Substitutions in a minibinder against a Bacteroidota single-stranded DNA-binding protein

The target was a single-stranded DNA-binding protein from Bacteroidota, possibly just one domain of it.

Target sequence: MYNLNRYSFTGYIGNAKSVESENPFTSVSVAVDESYTNPTNQEKVERVKWVEVQLKGTEQLPYLTKGRHVLVEGRPVADAYLDGEGKATAKLIVKSAAVTYLDKKPELQEA

Starting binder, 79 residues: MFESMSDDELIFVGYAWVEGGAKDKEPDEEGDYLLREARREVRRRRRRASGSLRRRFSRVLRAIERQLARYERLRRAAQ

The predicted pose of the binder on its target:
Amino acid sequence: MYNLNRYSFTGYIGNAKSVESENPFTSVSVAVDESYTNPTNQEKVERVKWVEVQLKGTEQLPYLTKGRHVLVEGRPVADAYLDGEGKATAKLIVKSAAVTYLDKKPELQEA
Amino acid sequence: MFESMSDDELIFVGYAWVEGGAKDKEPDEEGDYLLREARREVRRRRRRASGSLRRRFSRVLRAIERQLARYERLRRAAQ
């Protein structure tokens, strides 16, 4: 028996980098649109949320270029840590993520 | 690319690329290119917009222009 623990969203790639370790992975920042309409005055409030996305391995790094529109699916993890001042800080990470490129149509030809 | 984005999406990506570069200590050439492309399309749409939409375009345009000016200052400082 298993439980589903997946987080799916679309957004735009900011920065991507490889992280060297015993188990190398790729860390990608993704901008997610969390704009909303203020219910009091009906005005749009633009809000960007940045999500850290981790892909296993480093093979995808060359394709994770800034500005690309992507669908991300992965395992959400809340990571709590103490910063350099001893303050408790929380961060949302999406691990073991799969990325689907929504703007990838540069060549429509098929052999 | 930008021409297929909705007005809301264009405004959002403009802010996203401004925020993404706000702490850069040197210009990000991809970010700079994307900001310039967004500036061009925002200017085009703003000319035809009115009301709250025009105000939203004006606000994101100012944010984009500030970040591009910041990148220019960083380039000059690196000379």
């Amino acid at each position: 028996m298993y439980n589903l623990n997946r987080y799916s969203f679309t957004g735009y790639i900011g920065n991507a980098k490889s992280v060297e370790s015993e188990n190398p992975f790729t860390s990608v920042s993704v901008a997610v649109d969390e704009s909303y309409t203020n219910p009091t005055n009906q005005e749009k409030v633009e809000r960007v949320k940045w999500v850290e996305v981790q892909l296993k391995g480093t093979e995808q790094l060359p394709y994770l270029t800034k500005g690309r529109h992507v669908l991300v699916e992965g395992r959400p993890v809340a990571d709590a840590y103490l910063d350099g001042e001893g303050k408790a800080t929380a961060k949302l990470i999406v691990k073991s993520a799969a990325v689907t490129y929504l703007d990838k149509k540069p060549e429509l030809q098929e052999a | 690319m930008f021409e297929s984005m909705s007005d809301d999406e264009l405004i959002f990506v403009g802010y996203a690329w401004v925020e993404g570069g706000a702490k850069d200590k040197e210009p990000d050439e991809e970010g700079d290119y994307l900001l310039r492309e967004a500036r061009r399309e925002v200017r085009r749409r703003r000319r035809r917009a009115s009301g709250s939409l025009r105000r939203r375009f004006s606000r994101v345009l100012r944010a984009i222009e500030r970040q591009l000016a910041r990148y220019e200052r960083l380039r000059r400082a690196a000379q």

The site comprised target strands bearing Tyr12, Asn15, Ala31 to Asp33, Lys44, Val48, Trp50 and Gly67, with Glu46 and Lys66 in loops. All structures and binding effects here were computed, not observed. Each variant was made from the best design so far, called the reference, and compared with it.

Variant 1. Changing aspartate 8 to proline was expected to make binding much weaker. In the binder's first helix, Asp8 had formed a salt bridge with target Lys44. Proline lacks both the charge and a backbone amide hydrogen, so it may have cost the bridge and disturbed the helix. No reliable pose emerged, and Asp8 stayed.

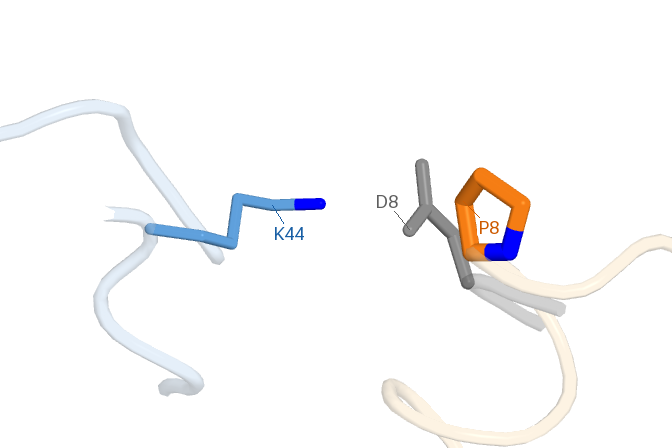
Aspartate 8 to proline, overlaid on the earlier pose near target Lys44, with the old side chain gray, the new one orange and target residues blue. The close-ups each come from a single predicted structure, whose polar contacts are dashed; the text follows the consensus of the predictions, so the two can differ.

Variant 2. Per the model, tryptophan 17 to methionine probably enhanced recognition of the target. Trp17, in helix 1, had rested on target Gly67, whereas methionine made no lasting contact. Binder Met1 took over at Gly67 and Glu19 packed against target Trp50, while Glu30 left target Lys66. Removing the bulky ring perhaps let the binder settle better. This became the reference.

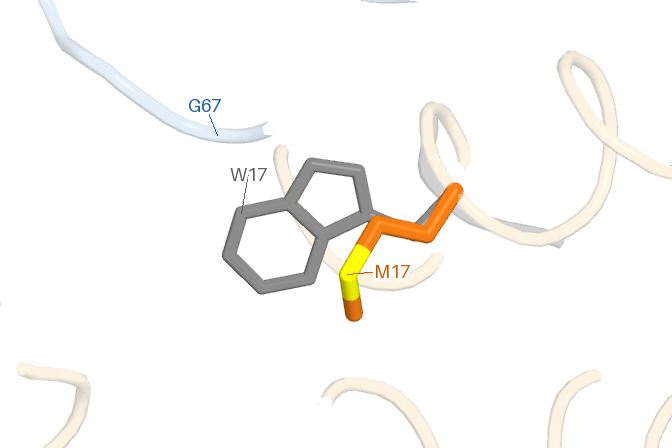
Tryptophan 17 to methionine, with target Gly67.

Variant 3. The model indicated that arginine 56 to tyrosine greatly weakened the interface. From helix 3, Arg56 had paired with target Glu46 and lain against target Lys44 despite their like charges. Tyrosine yielded no dependable pose, suggesting that the salt bridge outweighed the repulsion. It was dropped.

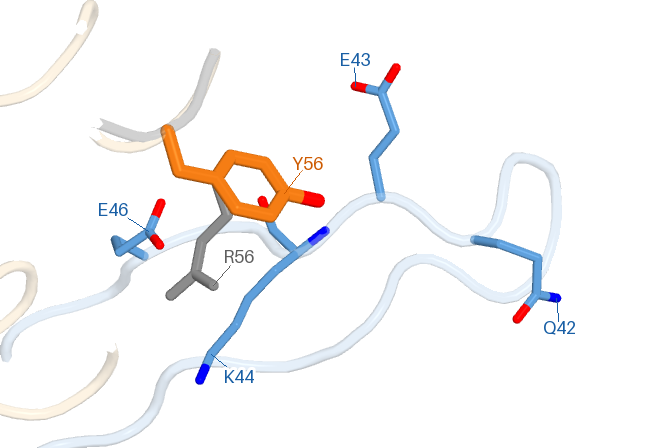
Arginine 56 to tyrosine, overlaid on the earlier pose near target Lys44 and Glu46.

Variant 4. When we introduced arginine 56 to tryptophan, the prediction was far looser binding. The larger ring offered packing surface but no charge to complement target Glu46, and again the binder could not be placed confidently. Arg56 remained.

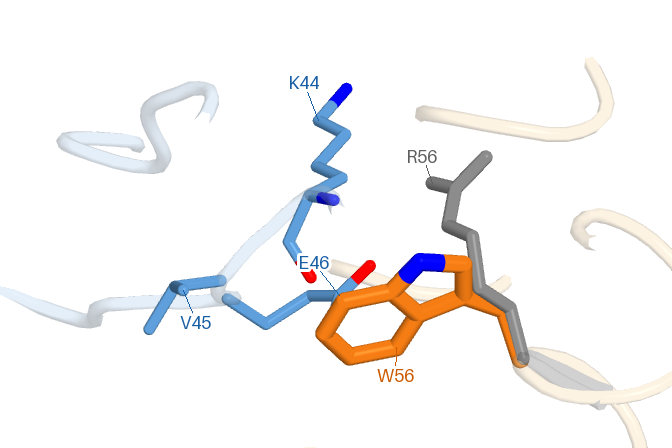
Arginine 56 to tryptophan, overlaid on the earlier pose near target Lys44, Val45 and Glu46.

Variant 5. Changing phenylalanine 12 to tyrosine was expected to weaken binding sharply. Phe12, in helix 1, had nestled among target Tyr12, Ala31, Val32, Asp33 and Val48. The variant had no trustworthy pose, possibly because this largely nonpolar patch could not accommodate an added hydroxyl. Phe12 was kept.

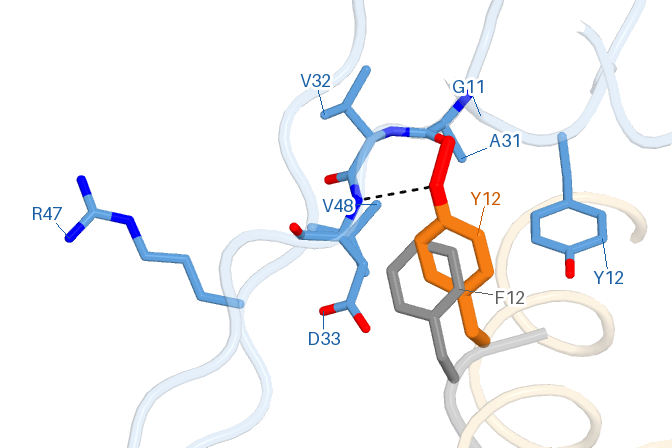
Phenylalanine 12 to tyrosine, with target Tyr12, Ala31, Val32, Asp33 and Val48.

Variant 6. According to the model, lysine 23 to alanine probably left recognition intact. Neither side chain at this helix 1 position touched the target consistently, which likely explained the indifference. The reference was unchanged.

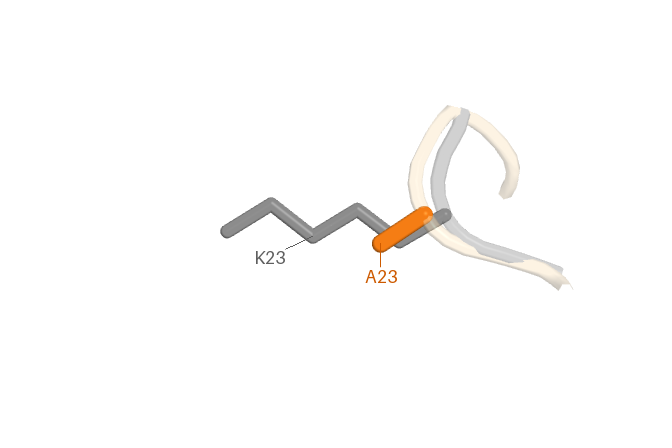
Lysine 23 to alanine, with no target residue close enough to draw.

Variant 7. The model suggested that tyrosine 15 to histidine left the interface about as strong. Either ring packed against target Glu46 from helix 1. Binder Met17 reached target Lys66 as Leu34 left it, and binder Ser52 and Arg55 engaged target Glu43, with no evident net benefit. Histidine was not adopted.

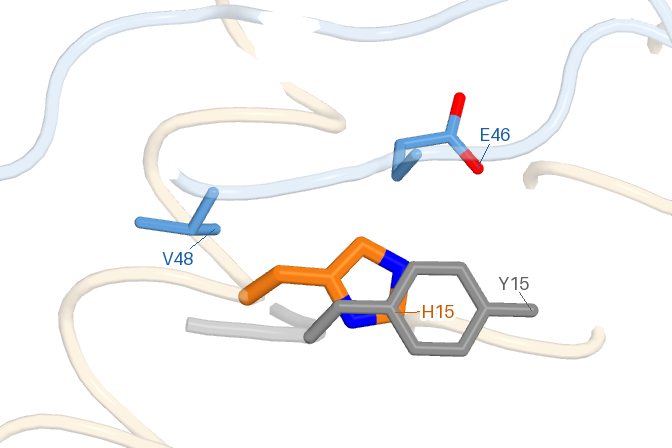
Tyrosine 15 to histidine, with target Glu46 and Val48.

Variant 8. With tyrosine 15 to arginine introduced, we saw tighter predicted binding. The pose shifted, and arginine packed on target Val48 instead of Glu46, forming no salt bridge. Binder Met17 met target Lys66 and Gly67, and Asp24 hydrogen-bonded to target Asn15, while binder Met1, Ile11 and Leu34 lost contacts. The gain may have come from this repositioning more than from the charge. This became the reference.

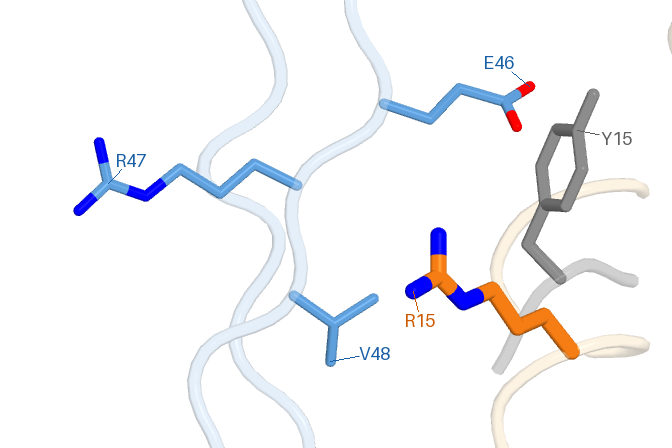
Tyrosine 15 to arginine, with target Glu46, Arg47 and Val48.

Variant 9. Changing glycine 31 to threonine was expected to make binding weaker. Gly31, in helix 2, had only grazed target Lys66, and threonine hydrogen-bonded to it. However, the pose moved: binder Ala16 and Glu19 gained packing on target Val48, and Ala16 on Trp50, but Met17 left Lys66 and Gly67, and Glu19 stopped packing on Trp50. The new bond apparently did not repay the rearrangement, so Gly31 stayed.

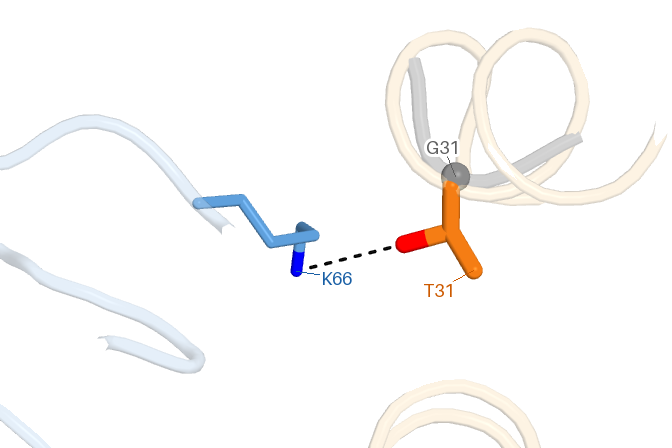
Glycine 31 to threonine near target Lys66, with the old binder overlaid on the new pose.

Variant 10. Per the model, glutamate 30 to asparagine probably impaired recognition. In the reference, this helix 2 glutamate hydrogen-bonded to target Thr65 and packed against Thr65 and Leu108. The shorter, neutral asparagine only brushed Thr65, plausibly for lack of reach. It was discarded.

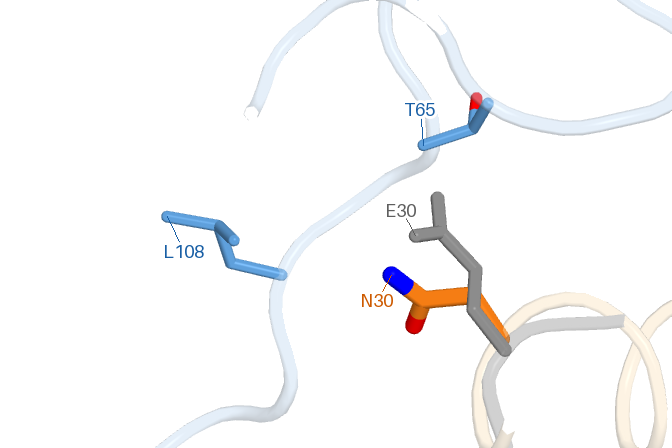
Glutamate 30 to asparagine, with target Thr65 and Leu108.

Variant 11. The model indicated that arginine 56 to tyrosine, retried on the newer reference, weakened the interface. Tyrosine now packed on target Lys44 and Glu46 and hydrogen-bonded to the Lys44 backbone, but the salt bridge from position 56 was gone. Binder Arg15 left target Val48 to pair with Glu46, perhaps compensating in part. Arg56 was retained.

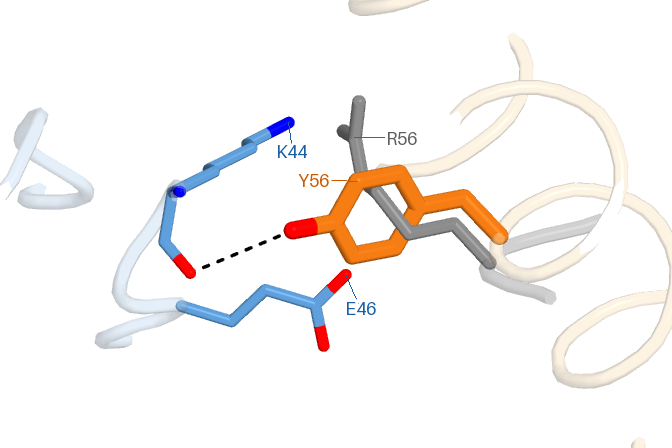
Arginine 56 to tyrosine, with target Lys44 and Glu46.

Variant 12. When we introduced glycine 20 to leucine, the prediction was tighter binding. Gly20, in helix 1, had offered a backbone hydrogen bond to target Asn15. Leucine instead packed among target Gly14, Asn15, Trp50 and Lys66, probably filling space that glycine left empty. Binder Met1, Ile11 and Ala16 gained packing, while Met17 lost its contacts and Arg15 left target Val48. This became the reference.

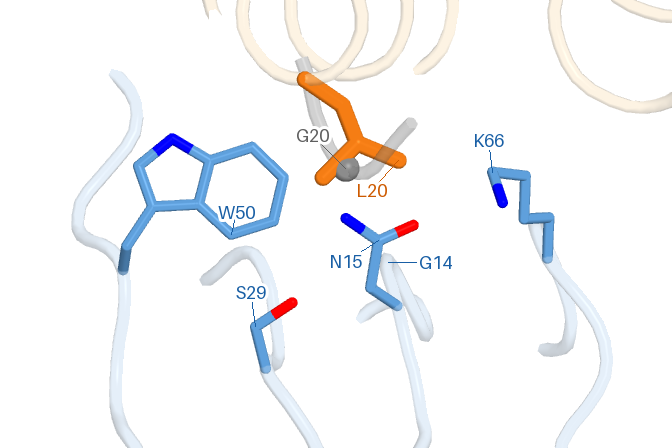
Glycine 20 to leucine, with target Gly14, Asn15, Ser29, Trp50 and Lys66.

Variant 13. Changing leucine 20 to phenylalanine was expected to make binding far weaker. The ring held on to target Trp50 but lost Gly14, Asn15 and Lys66. A larger, flat side chain seemingly could not fit where branched leucine did. Leu20 stayed.

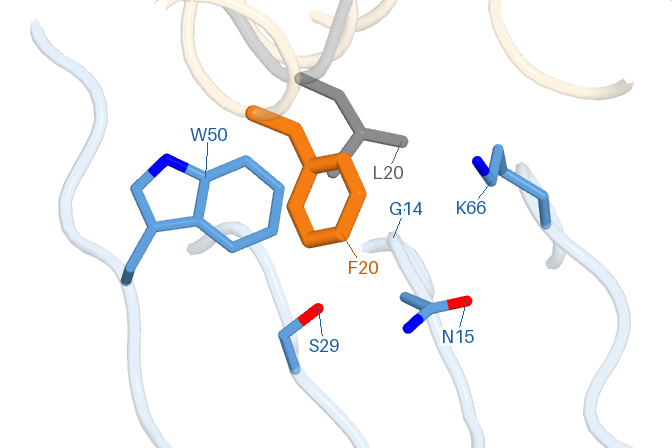
Leucine 20 to phenylalanine, with target Gly14, Asn15, Ser29, Trp50 and Lys66.

Variant 14. According to the model, glutamate 19 to asparagine probably impaired recognition severely. Both residues hydrogen-bonded to target Trp50 from helix 1, but only glutamate also packed on target Val48. Lost reach, lost charge and asparagine's lower helix propensity could each have contributed. Glu19 was kept.

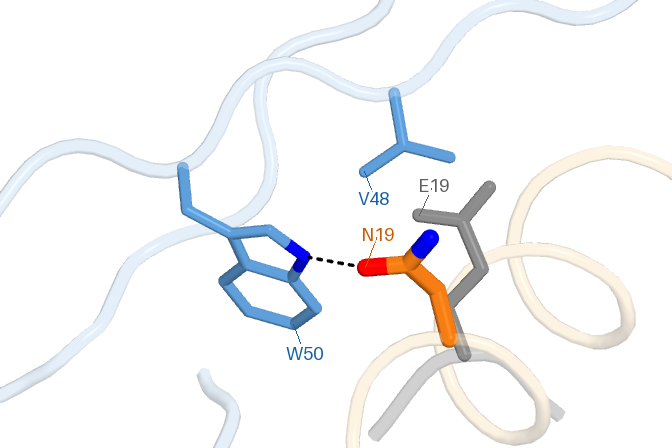
Glutamate 19 to asparagine, with target Val48 and Trp50.

Variant 15. The model suggested that arginine 15 to tyrosine, a reversion, left the interface intact. In this background both side chains packed on target Glu46, so arginine's earlier advantage appeared to depend on its surroundings. The reference kept Arg15.

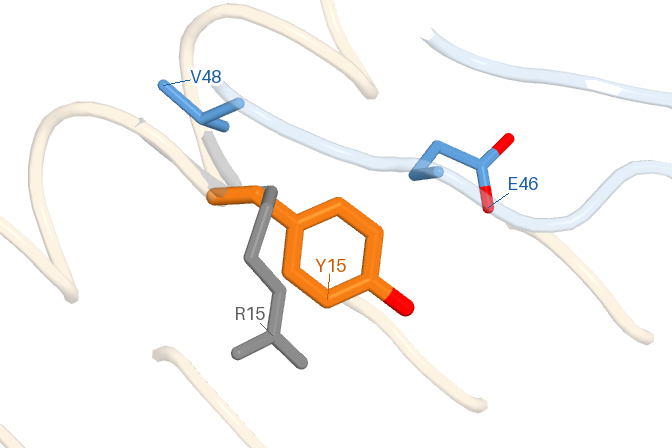
Arginine 15 to tyrosine, with target Glu46 and Val48.

Variant 16. With phenylalanine 12 to tyrosine introduced again, we saw far looser predicted binding. The new ring still touched target Tyr12, Ala31, Val32 and Asp33, but it and binder Glu19 both lost target Val48. Binder Arg15 picked up Val48, and Met5 met target Tyr12. These modest changes did not fully explain the drop, though a poorly accommodated hydroxyl would fit both attempts. Phe12 remained.

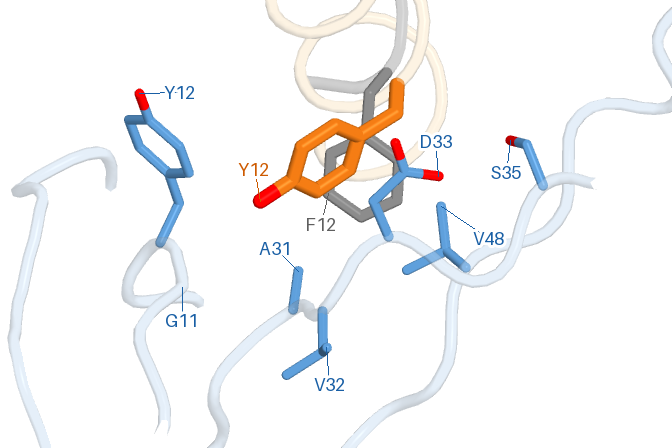
Phenylalanine 12 to tyrosine, with target Tyr12, Ala31, Val32, Asp33 and Val48.

The best design was variant 12, carrying tryptophan 17 to methionine, tyrosine 15 to arginine and glycine 20 to leucine. Its interface was modelled with confidence, and its predicted binding was far better than the starting binder's.

Final sequence: MFESMSDDELIFVGRAMVELGAKDKEPDEEGDYLLREARREVRRRRRRASGSLRRRFSRVLRAIERQLARYERLRRAAQ

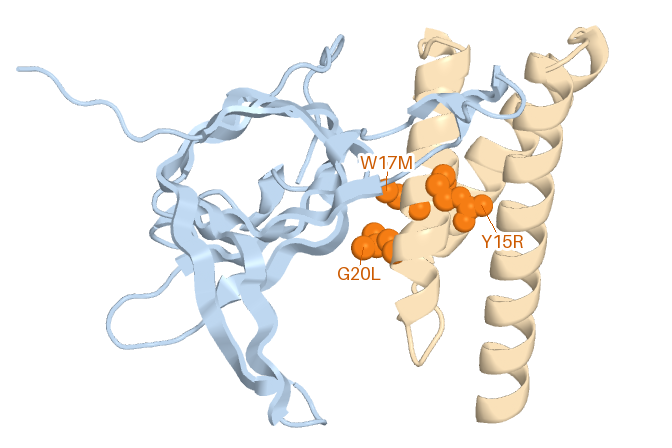
The final complex, with the target pale blue, the binder pale orange and the substituted side chains as orange spheres.

The predictions favored an interface carried by binder helix 1: phenylalanine at 12 against the target patch around Tyr12 and Val48, leucine at 20 beside target Asn15 and Trp50, and glutamate at 19 spanning target Val48 and Trp50. Around this core, they favored binder Asp8 opposite target Lys44, Arg56 opposite target Glu46, and Glu30 near target Thr65 and Lys66. Methionine was preferred to tryptophan at binder position 17, while positions 15 and 23 were more permissive. They argued against proline at 8, a hydroxyl on the ring at 12, phenylalanine at 20, asparagine at 19 or 30, threonine at 31, and neutral aromatic rings at 56, even where these added a hydrogen bond.